Reading the interface of a minibinder for a DUF35 protein

The target, a DUF35 domain-containing protein from Chloroflexota: MAEYDKQLPLITASNRPFWAAAKRHELVVYKCLNCGSAYLQDSDCTTCGGPRMAWVRASGRGRVFTFCVFHQAFHPAWKGDIPYNVAYVKLDEGPLLVSNIVGCERGDISIGMPVEVVFEDITAEVTLPKFRPVK

The starting minibinder, 69 residues long: GELRPKRLYIRYDPETGELSLLRVVPASDPYEEPEERVVVVEVEDDAPDGEIPEERLRFIFDLVKLHLQ

Co-folded model of the target and the binder:
Amino acid sequence: MAEYDKQLPLITASNRPFWAAAKRHELVVYKCLNCGSAYLQDSDCTTCGGPRMAWVRASGRGRVFTFCVFHQAFHPAWKGDIPYNVAYVKLDEGPLLVSNIVGCERGDISIGMPVEVVFEDITAEVTLPKFRPVK
Amino acid sequence: GELRPKRLYIRYDPETGELSLLRVVPASDPYEEPEERVVVVEVEDDAPDGEIPEERLRFIFDLVKLHLQ
Repeated sequence: MAEYDKQLPLITASNRPFWAAAKRHELVVYKCLNCGSAYLQDSDCTTCGGPRMAWVRASGRGRVFTFCVFHQAFHPAWKGDIPYNVAYVKLDEGPLLVSNIVGCERGDISIGMPVEVVFEDITAEVTLPKFRPVK
Repeated sequence: GELRPKRLYIRYDPETGELSLLRVVPASDPYEEPEERVVVVEVEDDAPDGEIPEERLRFIFDLVKLHLQ
């Protein structure tokens, strides 16, 4: 098995439930039970200020909000992958998630494109949510 | 949906981490002969006049910053 040598996500107490769910191949969001605003980490609601929050399962769907294609590898582990994309995906639930668009040609990525989550198990402890086009 | 690419030339200051958009294209293509402290990215240009909205540019800068660290 090839060793994963790209940068790993920083897992903290506030976002640990998100990454634990990703390891189970589930996407979750931290949702305000009063107004429905959603986040990717433990926080009070910034919309209404209410403290009643819960982690809930997300649909796993969203749209490409914006993206870049890099033709330079600033981290050495990316040299074999250039040109590669990095994207903000706006989840149906509202939060922006930084990820990569997979399962399509580089030229097929567009702003507003509908996508769905696919999970990439990269270590025994870490699974990354990636996104592919929805047909 | 075919990508309609636009190249952005972004200078970064390694001491402050600040990014700025270059309005004058470098004399050499950074893909071929990279200049120190200049990042070249392709983005989708969905505006007929080729101007990227300031709000979207901020998000593009965020993505670039994540890959400079």

The site centers on the target strand from F65 to F70. The binder's third strand pairs with it at target V69, while the binder's helix covers a largely hydrophobic face that includes target Y84, V86, Y88, L96 and V98. Target loops around F74 and I111 flank the site.

All structures here, and all gains, losses and ties, are computed estimates rather than measurements. Each candidate changes the running best, initially the starting design. Residues belong to the binder unless marked as the target's.

Problem 1. Loop residue L3 rests against target F67 and G107, sharing a backbone hydrogen bond with the latter. What does L3I do?

Solution. Predicted affinity is about the same, and the starting design stays. Isoleucine only grazes target G107 and I109, while V39 gains contact with target F70. The leucine's contacts appear dispensable.

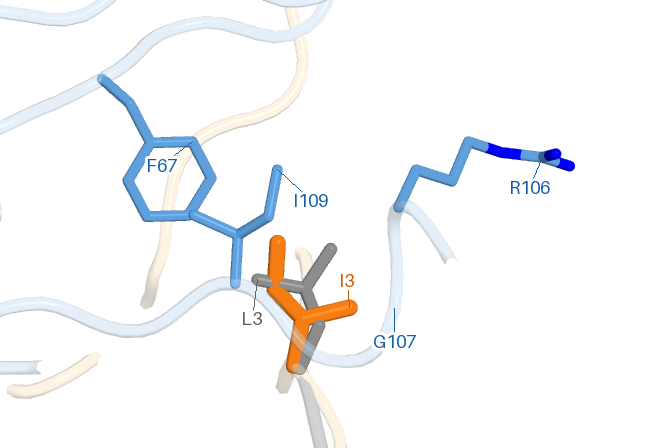
L3I beside target F67, R106, G107 and I109, with the old side chain gray, the new one orange and target residues blue. Only one of the repeated predictions is pictured each time, with dashes for its possible hydrogen bonds; the discussion ignores those that don't recur across predictions.

Problem 2. L3R replaces that same leucine, next to target F67 and G107, with a long, charged side chain. How does it fare?

Solution. It comes out far ahead in the prediction and becomes the running best. R3 makes no steady target contact in this model, but V39 meets target F70, V43 meets target C68, and R56 hydrogen-bonds to the backbone of target F65. The benefit may be indirect, arising from how the binder settles.

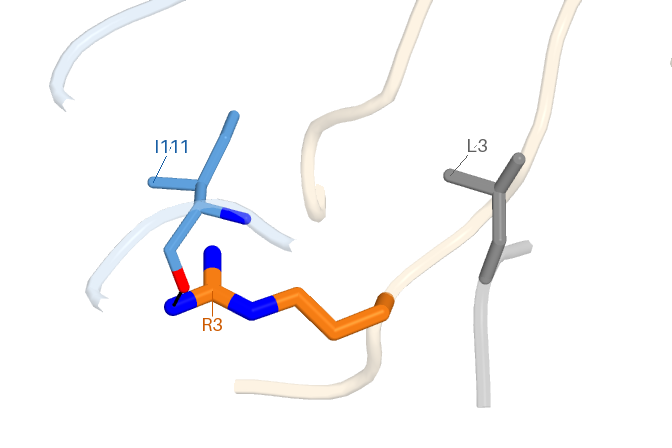
L3R near target I111, with the old binder overlaid on the new pose.

Problem 3. Helix residue H67 touches target F70, F74 and Y84, and hydrogen-bonds to target Y84 and the Q72 backbone. What follows from H67Q?

Solution. The prediction is level, so the change is set aside. Glutamine keeps the aromatic contacts and the bond to target Y84, reaches target V86, and makes a backbone hydrogen bond with target H75. V39 and V43 lose their recent contacts, perhaps offsetting this.

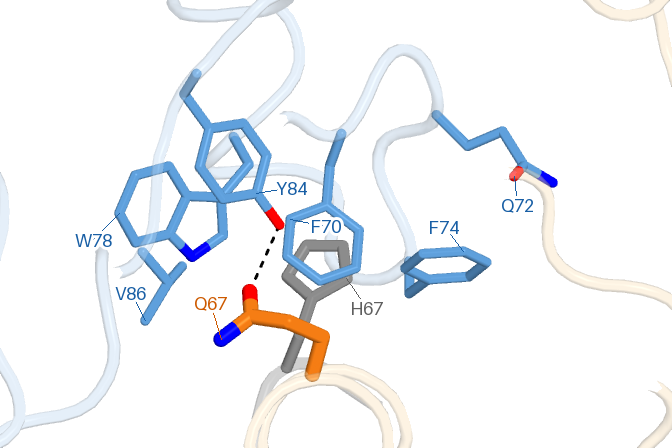
H67Q among target F70, Q72, F74, W78, Y84 and V86.

Problem 4. P5, in the first strand, has no lasting contact with the target. What happens with P5R?

Solution. The change is expected to enhance affinity and is carried forward. Arginine lies against target F67 and G107 and hydrogen-bonds to the backbone of target R106 and I109. Its length and hydrogen-bond donors probably suit a loop offering backbone carbonyls beyond proline's reach.

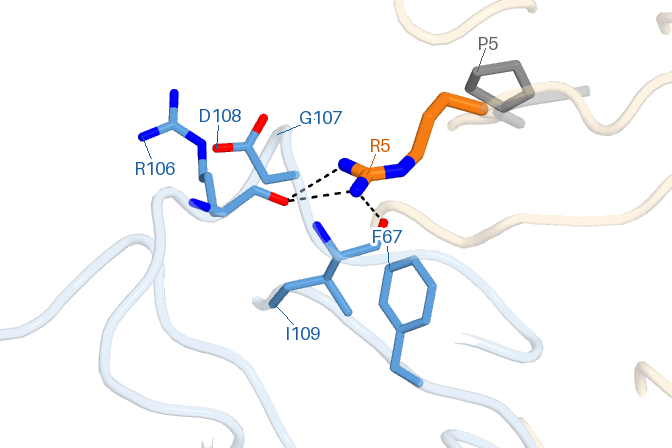
P5R with target F67 and loop residues R106 to I109.

Problem 5. F59 contacts target F65, Y88 and L96, while H67 sits against target F70, F74 and Y84. How do F59Y and H67Q perform together?

Solution. This candidate is predicted to bind better, and both changes join the running best. Y59 keeps the ring's contacts and adds target T66. Q67 trades target F74 for V86 and retains the bond to target Y84, while E44 gains a hydrogen bond to target S110. The earlier tie for H67Q hints that tyrosine helps, but neither change is isolated in this background.

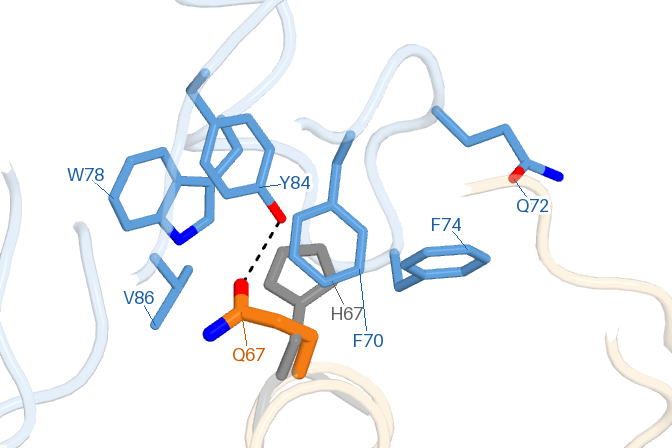
H67Q with target F70, Q72, F74, W78, Y84 and V86.

Problem 6. Y59 lies against target F65, T66, Y88 and L96, and L68 against target F74. What is the effect of Y59Q with L68K?

Solution. The pair comes out behind in the prediction and is dropped. K68 still touches target F74, but Q59 retains only target F65, and D62 loses its hydrogen bond to target Y88. Losing the broad aromatic ring is a plausible cause, though lysine's charge may contribute.

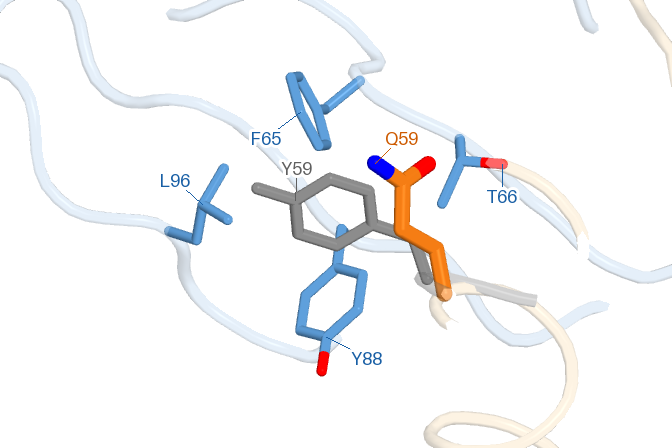
Y59Q facing target F65, T66, Y88 and L96.

Problem 7. R5 touches target F67 and bonds to the backbone of target G107 and I109, while L68 meets target F74. What do R5T and L68M do?

Solution. Together they are expected to reduce affinity, and neither is kept. Methionine preserves the contact with target F74, whereas threonine has no stable hold on the target. It is probably too short to reach the loop, although the two effects are not separated.

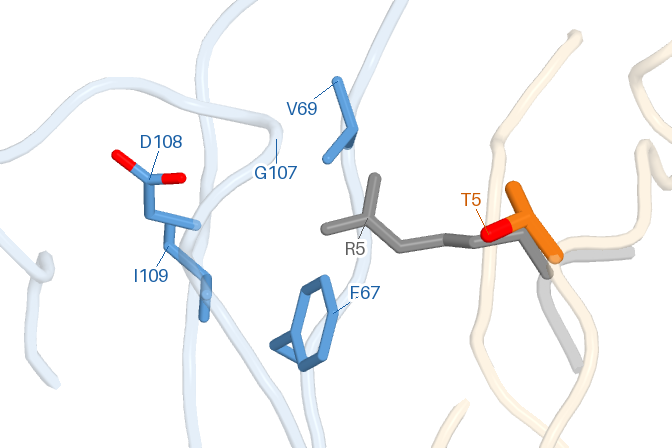
R5T near target F67, V69, G107, D108 and I109.

Problem 8. V39, in the third strand, nestles against target F70 and F74. How does V39I compare?

Solution. The two tie in the prediction, and valine stays. Isoleucine touches only target F74, which Q67 now also reaches. The extra carbon seems to add no useful packing.

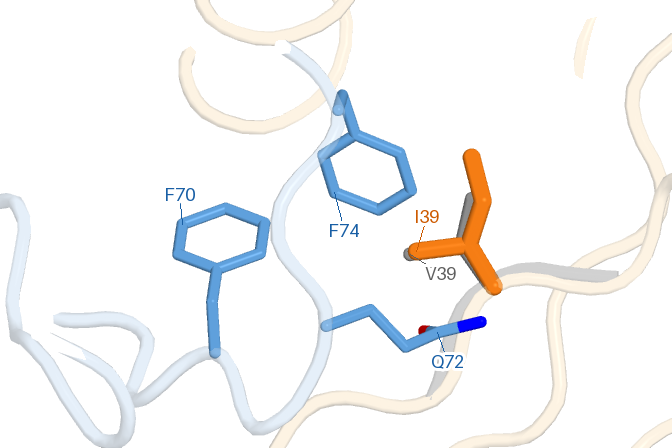
V39I beside target F70, Q72 and F74.

Problem 9. Y59 covers target F65, T66, Y88 and L96, and L63 sits among target F67, C68, V86, A87, Y88 and V98. What comes of Y59I with L63W?

Solution. The candidate is predicted to bind far worse and is discarded. I59 loses target F65 and L96, and W63 exchanges target V98 for T66. Hydrogen bonds from E44 to target S110 and from D62 to target Y88 also vanish. Tryptophan may be too bulky to let the helix seat well, isoleucine may cover too little surface, or both.

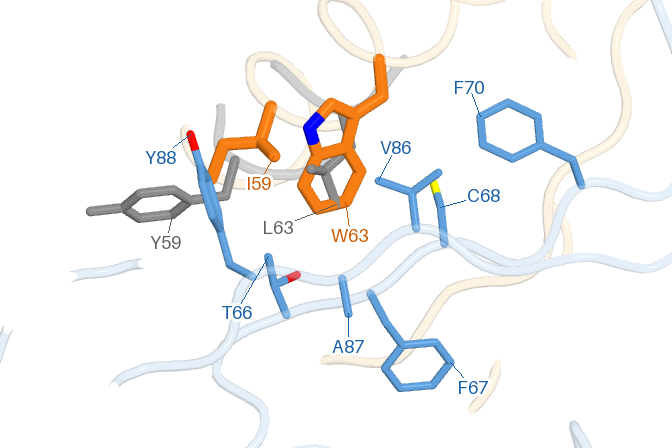
L63W and Y59I against target T66, F67, C68, F70, V86, A87 and Y88.

Problem 10. Loop residue P34 just brushes target Q72, with which strand residue V40 makes a backbone hydrogen bond. What about P34L with V40N?

Solution. Expected affinity hardly moves, and the running best stands. L34 rests on target Q72 and N40 keeps the backbone bond, but V38 loses its own bond to that residue. The contacts seem to be redistributed without net benefit.

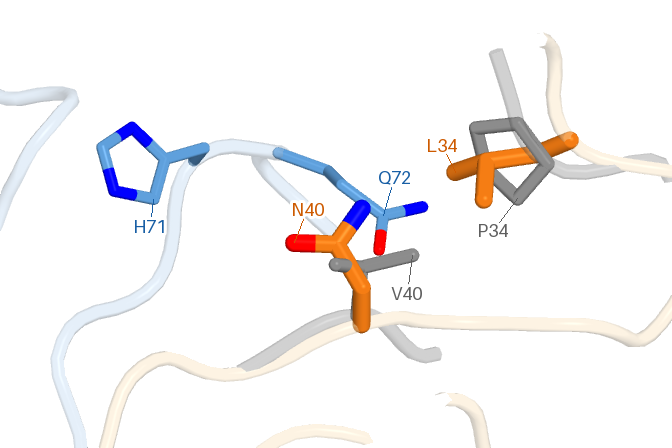
V40N and P34L near target H71 and Q72.

Problem 11. Helix residue R56 touches target I111 and hydrogen-bonds to target T66 and the F65 backbone. What does R56N do?

Solution. It comes out about even in the prediction and is not adopted. Asparagine retains only the bond to target T66, while E42 gains contact with target H71. The contacts do not explain why the losses cost so little.

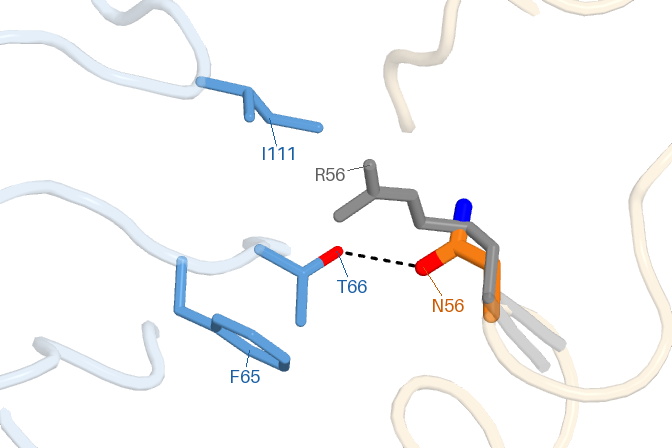
R56N with target F65, T66 and I111.

Problem 12. Strand residue V38 makes a backbone hydrogen bond with target Q72. How does V38T fare?

Solution. Binding is predicted to be similar, so valine remains. Threonine has nearly the same shape and keeps the bond, which probably depends little on the side chain.

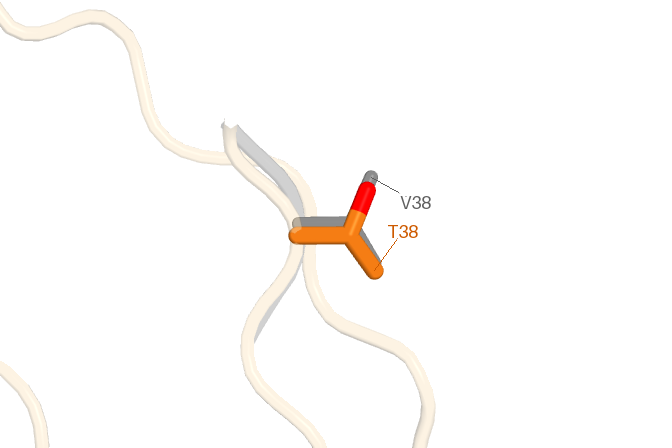
V38T, with no target residue close enough to be drawn.

Problem 13. R5 engages target F67, G107 and I109. Strand residue E44 touches target F67 and hydrogen-bonds to target S110 and the I111 backbone. What follows from R5V with E44N?

Solution. This pair falls far behind in the prediction and is rejected. V5 has no steady contact, and N44 keeps only target F67. Shortening both side chains likely releases the target loop from G107 to I111, though each one's share is unknown.

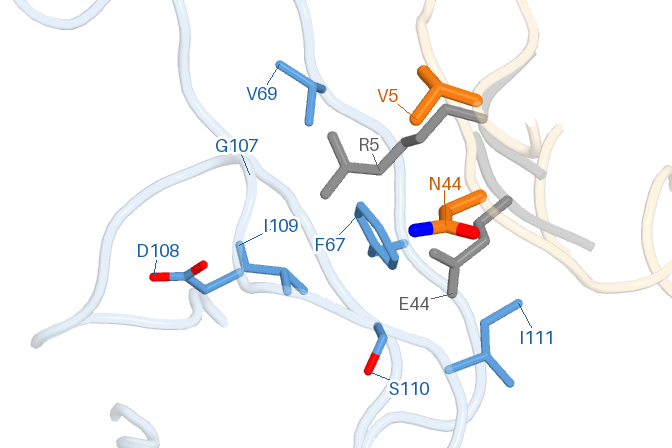
E44N and R5V beside target F67, V69 and the loop from G107 to I111.

Problem 14. E42 pairs backbone to backbone with target V69. What does reversing its charge with E42K do?

Solution. Predicted affinity is essentially unchanged, and glutamate stays. Lysine preserves the pairing and also leans on target V69, while R5 loses some packing. The backbone seems to matter more here than the charge.

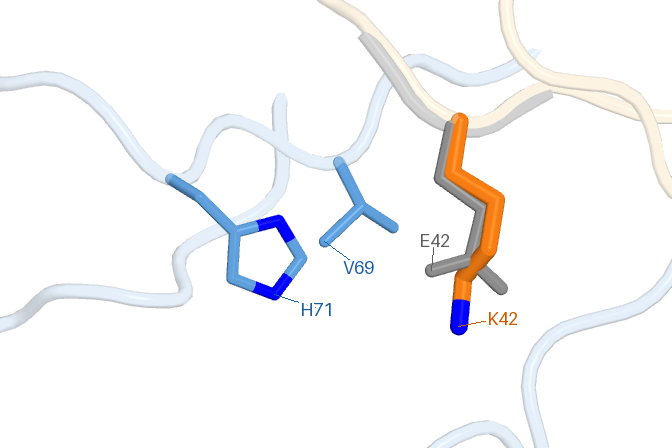
E42K next to target V69 and H71.

Problem 15. Helix residue D62 touches target Y88 and hydrogen-bonds to it. How does D62E compare?

Solution. The prediction shows no clear difference, and aspartate is retained. The longer glutamate keeps the contact without the hydrogen bond, suggesting that this bond is not essential.

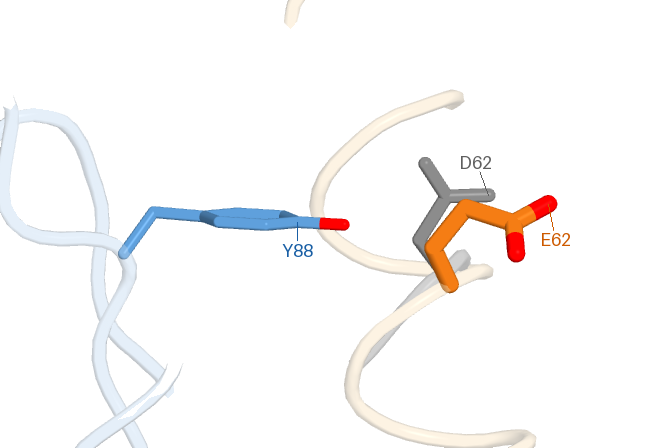
D62E beside target Y88.

Problem 16. R5 reaches target F67, G107 and I109, and strand residue V43 rests on target C68. What happens with R5Q and V43F?

Solution. The candidate is predicted to bind worse and is dropped. Q5 only skims target G107, F43 makes glancing contact with target F67, and E44 loses its bond to target S110. Glutamine may lack arginine's reach, and phenylalanine may not fit valine's place.

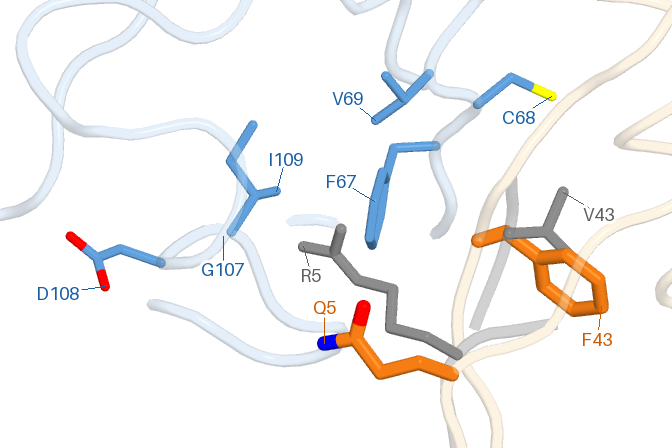
R5Q and V43F with target F67, C68, V69, G107, D108 and I109.

Problem 17. Q67 contacts target F70, Y84 and V86, with a hydrogen bond to that tyrosine. What is the effect of Q67M?

Solution. It draws level in the prediction, so glutamine stays. Methionine gives up the bond to target Y84 but adds contact with target W78 and a backbone hydrogen bond with target H75. In these aromatic surroundings, extra packing may compensate for a lost polar interaction.

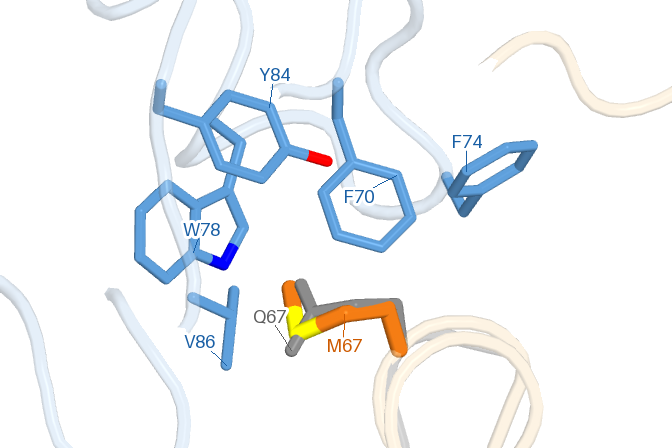
Q67M among target F70, F74, W78, Y84 and V86.

Problem 18. V41, in the third strand, sits against target C68 and F70. What does V41A do?

Solution. It is expected to reduce affinity, and valine is kept. Alanine still meets target C68 but no longer reaches target F70, and R3 loses the hold it has on target I111 in the running best. Valine's branches probably fill hydrophobic space beside the paired strands.

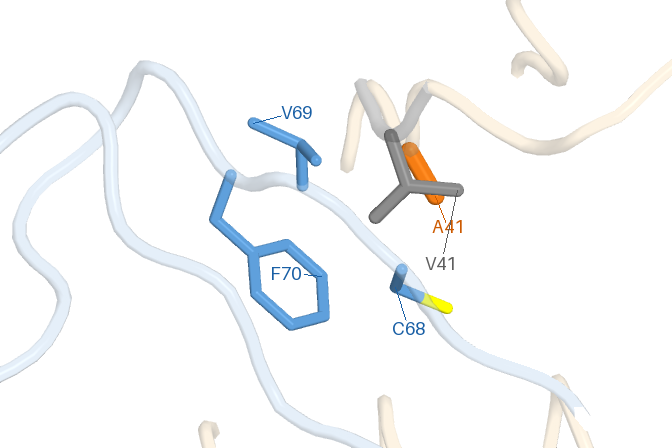
V41A facing target C68, V69 and F70.

Problem 19. On the helix, I60 touches target C68, and D62 contacts and hydrogen-bonds to target Y88. How do I60M and D62M fare together?

Solution. They come out behind in the prediction and are not kept. Both methionines retain their neighbors, but hydrogen bonds to target Y88, S110 and I111 disappear. Since D62E loses the first of these without clear cost, that loss alone is an unlikely explanation. The flexible methionines may seat the helix less well.

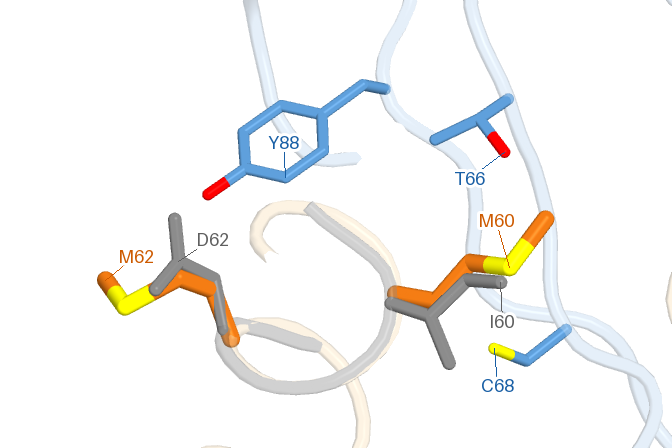
I60M and D62M near target T66, C68 and Y88.

The overall best is candidate 5, carrying L3R, P5R, F59Y and H67Q. It is predicted to bind far better than the starting design, and its interface is modelled with confidence.

Its sequence: GERRRKRLYIRYDPETGELSLLRVVPASDPYEEPEERVVVVEVEDDAPDGEIPEERLRYIFDLVKLQLQ

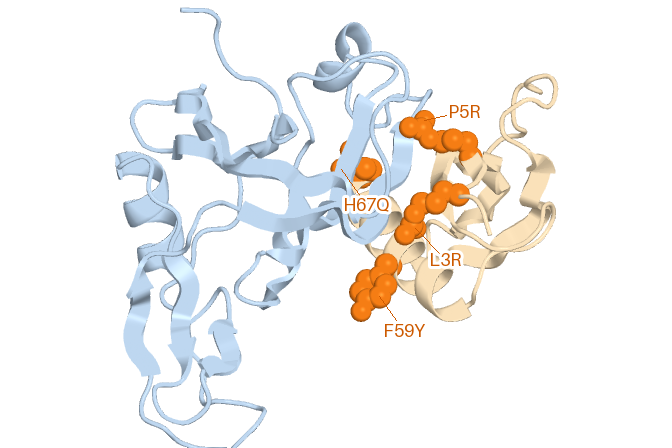
The final complex, with the target pale blue, the binder pale orange and the side chains changed by L3R, P5R, F59Y and H67Q as orange spheres.

The predictions favor a binder that pairs a strand with target V69 and covers neighboring target C68 and F70 with compact hydrophobic side chains. Valine is preferred to alanine at binder position 41. Positions 38, 40 and 42, which make backbone hydrogen bonds, tolerate the polar replacements tried.

On the helix, the favored arrangement is an aromatic ring at 59 over target F65, Y88 and L96, with leucine at 63 in the middle of the hydrophobic face. Position 67 accepts histidine, glutamine or methionine. Toward the target loop from G107 to I111, the predictions favor arginine at 3, possibly for indirect reasons, and side chains long enough to hydrogen-bond to the loop: arginine at 5 and glutamate at 44.

Beyond trimming V41, they caution against shortening R5 or E44, removing the ring at 59, placing bulky aromatics at 43 or 63, and putting methionine at both 60 and 62. These cautions come from paired changes, so the responsibility of each position remains an inference.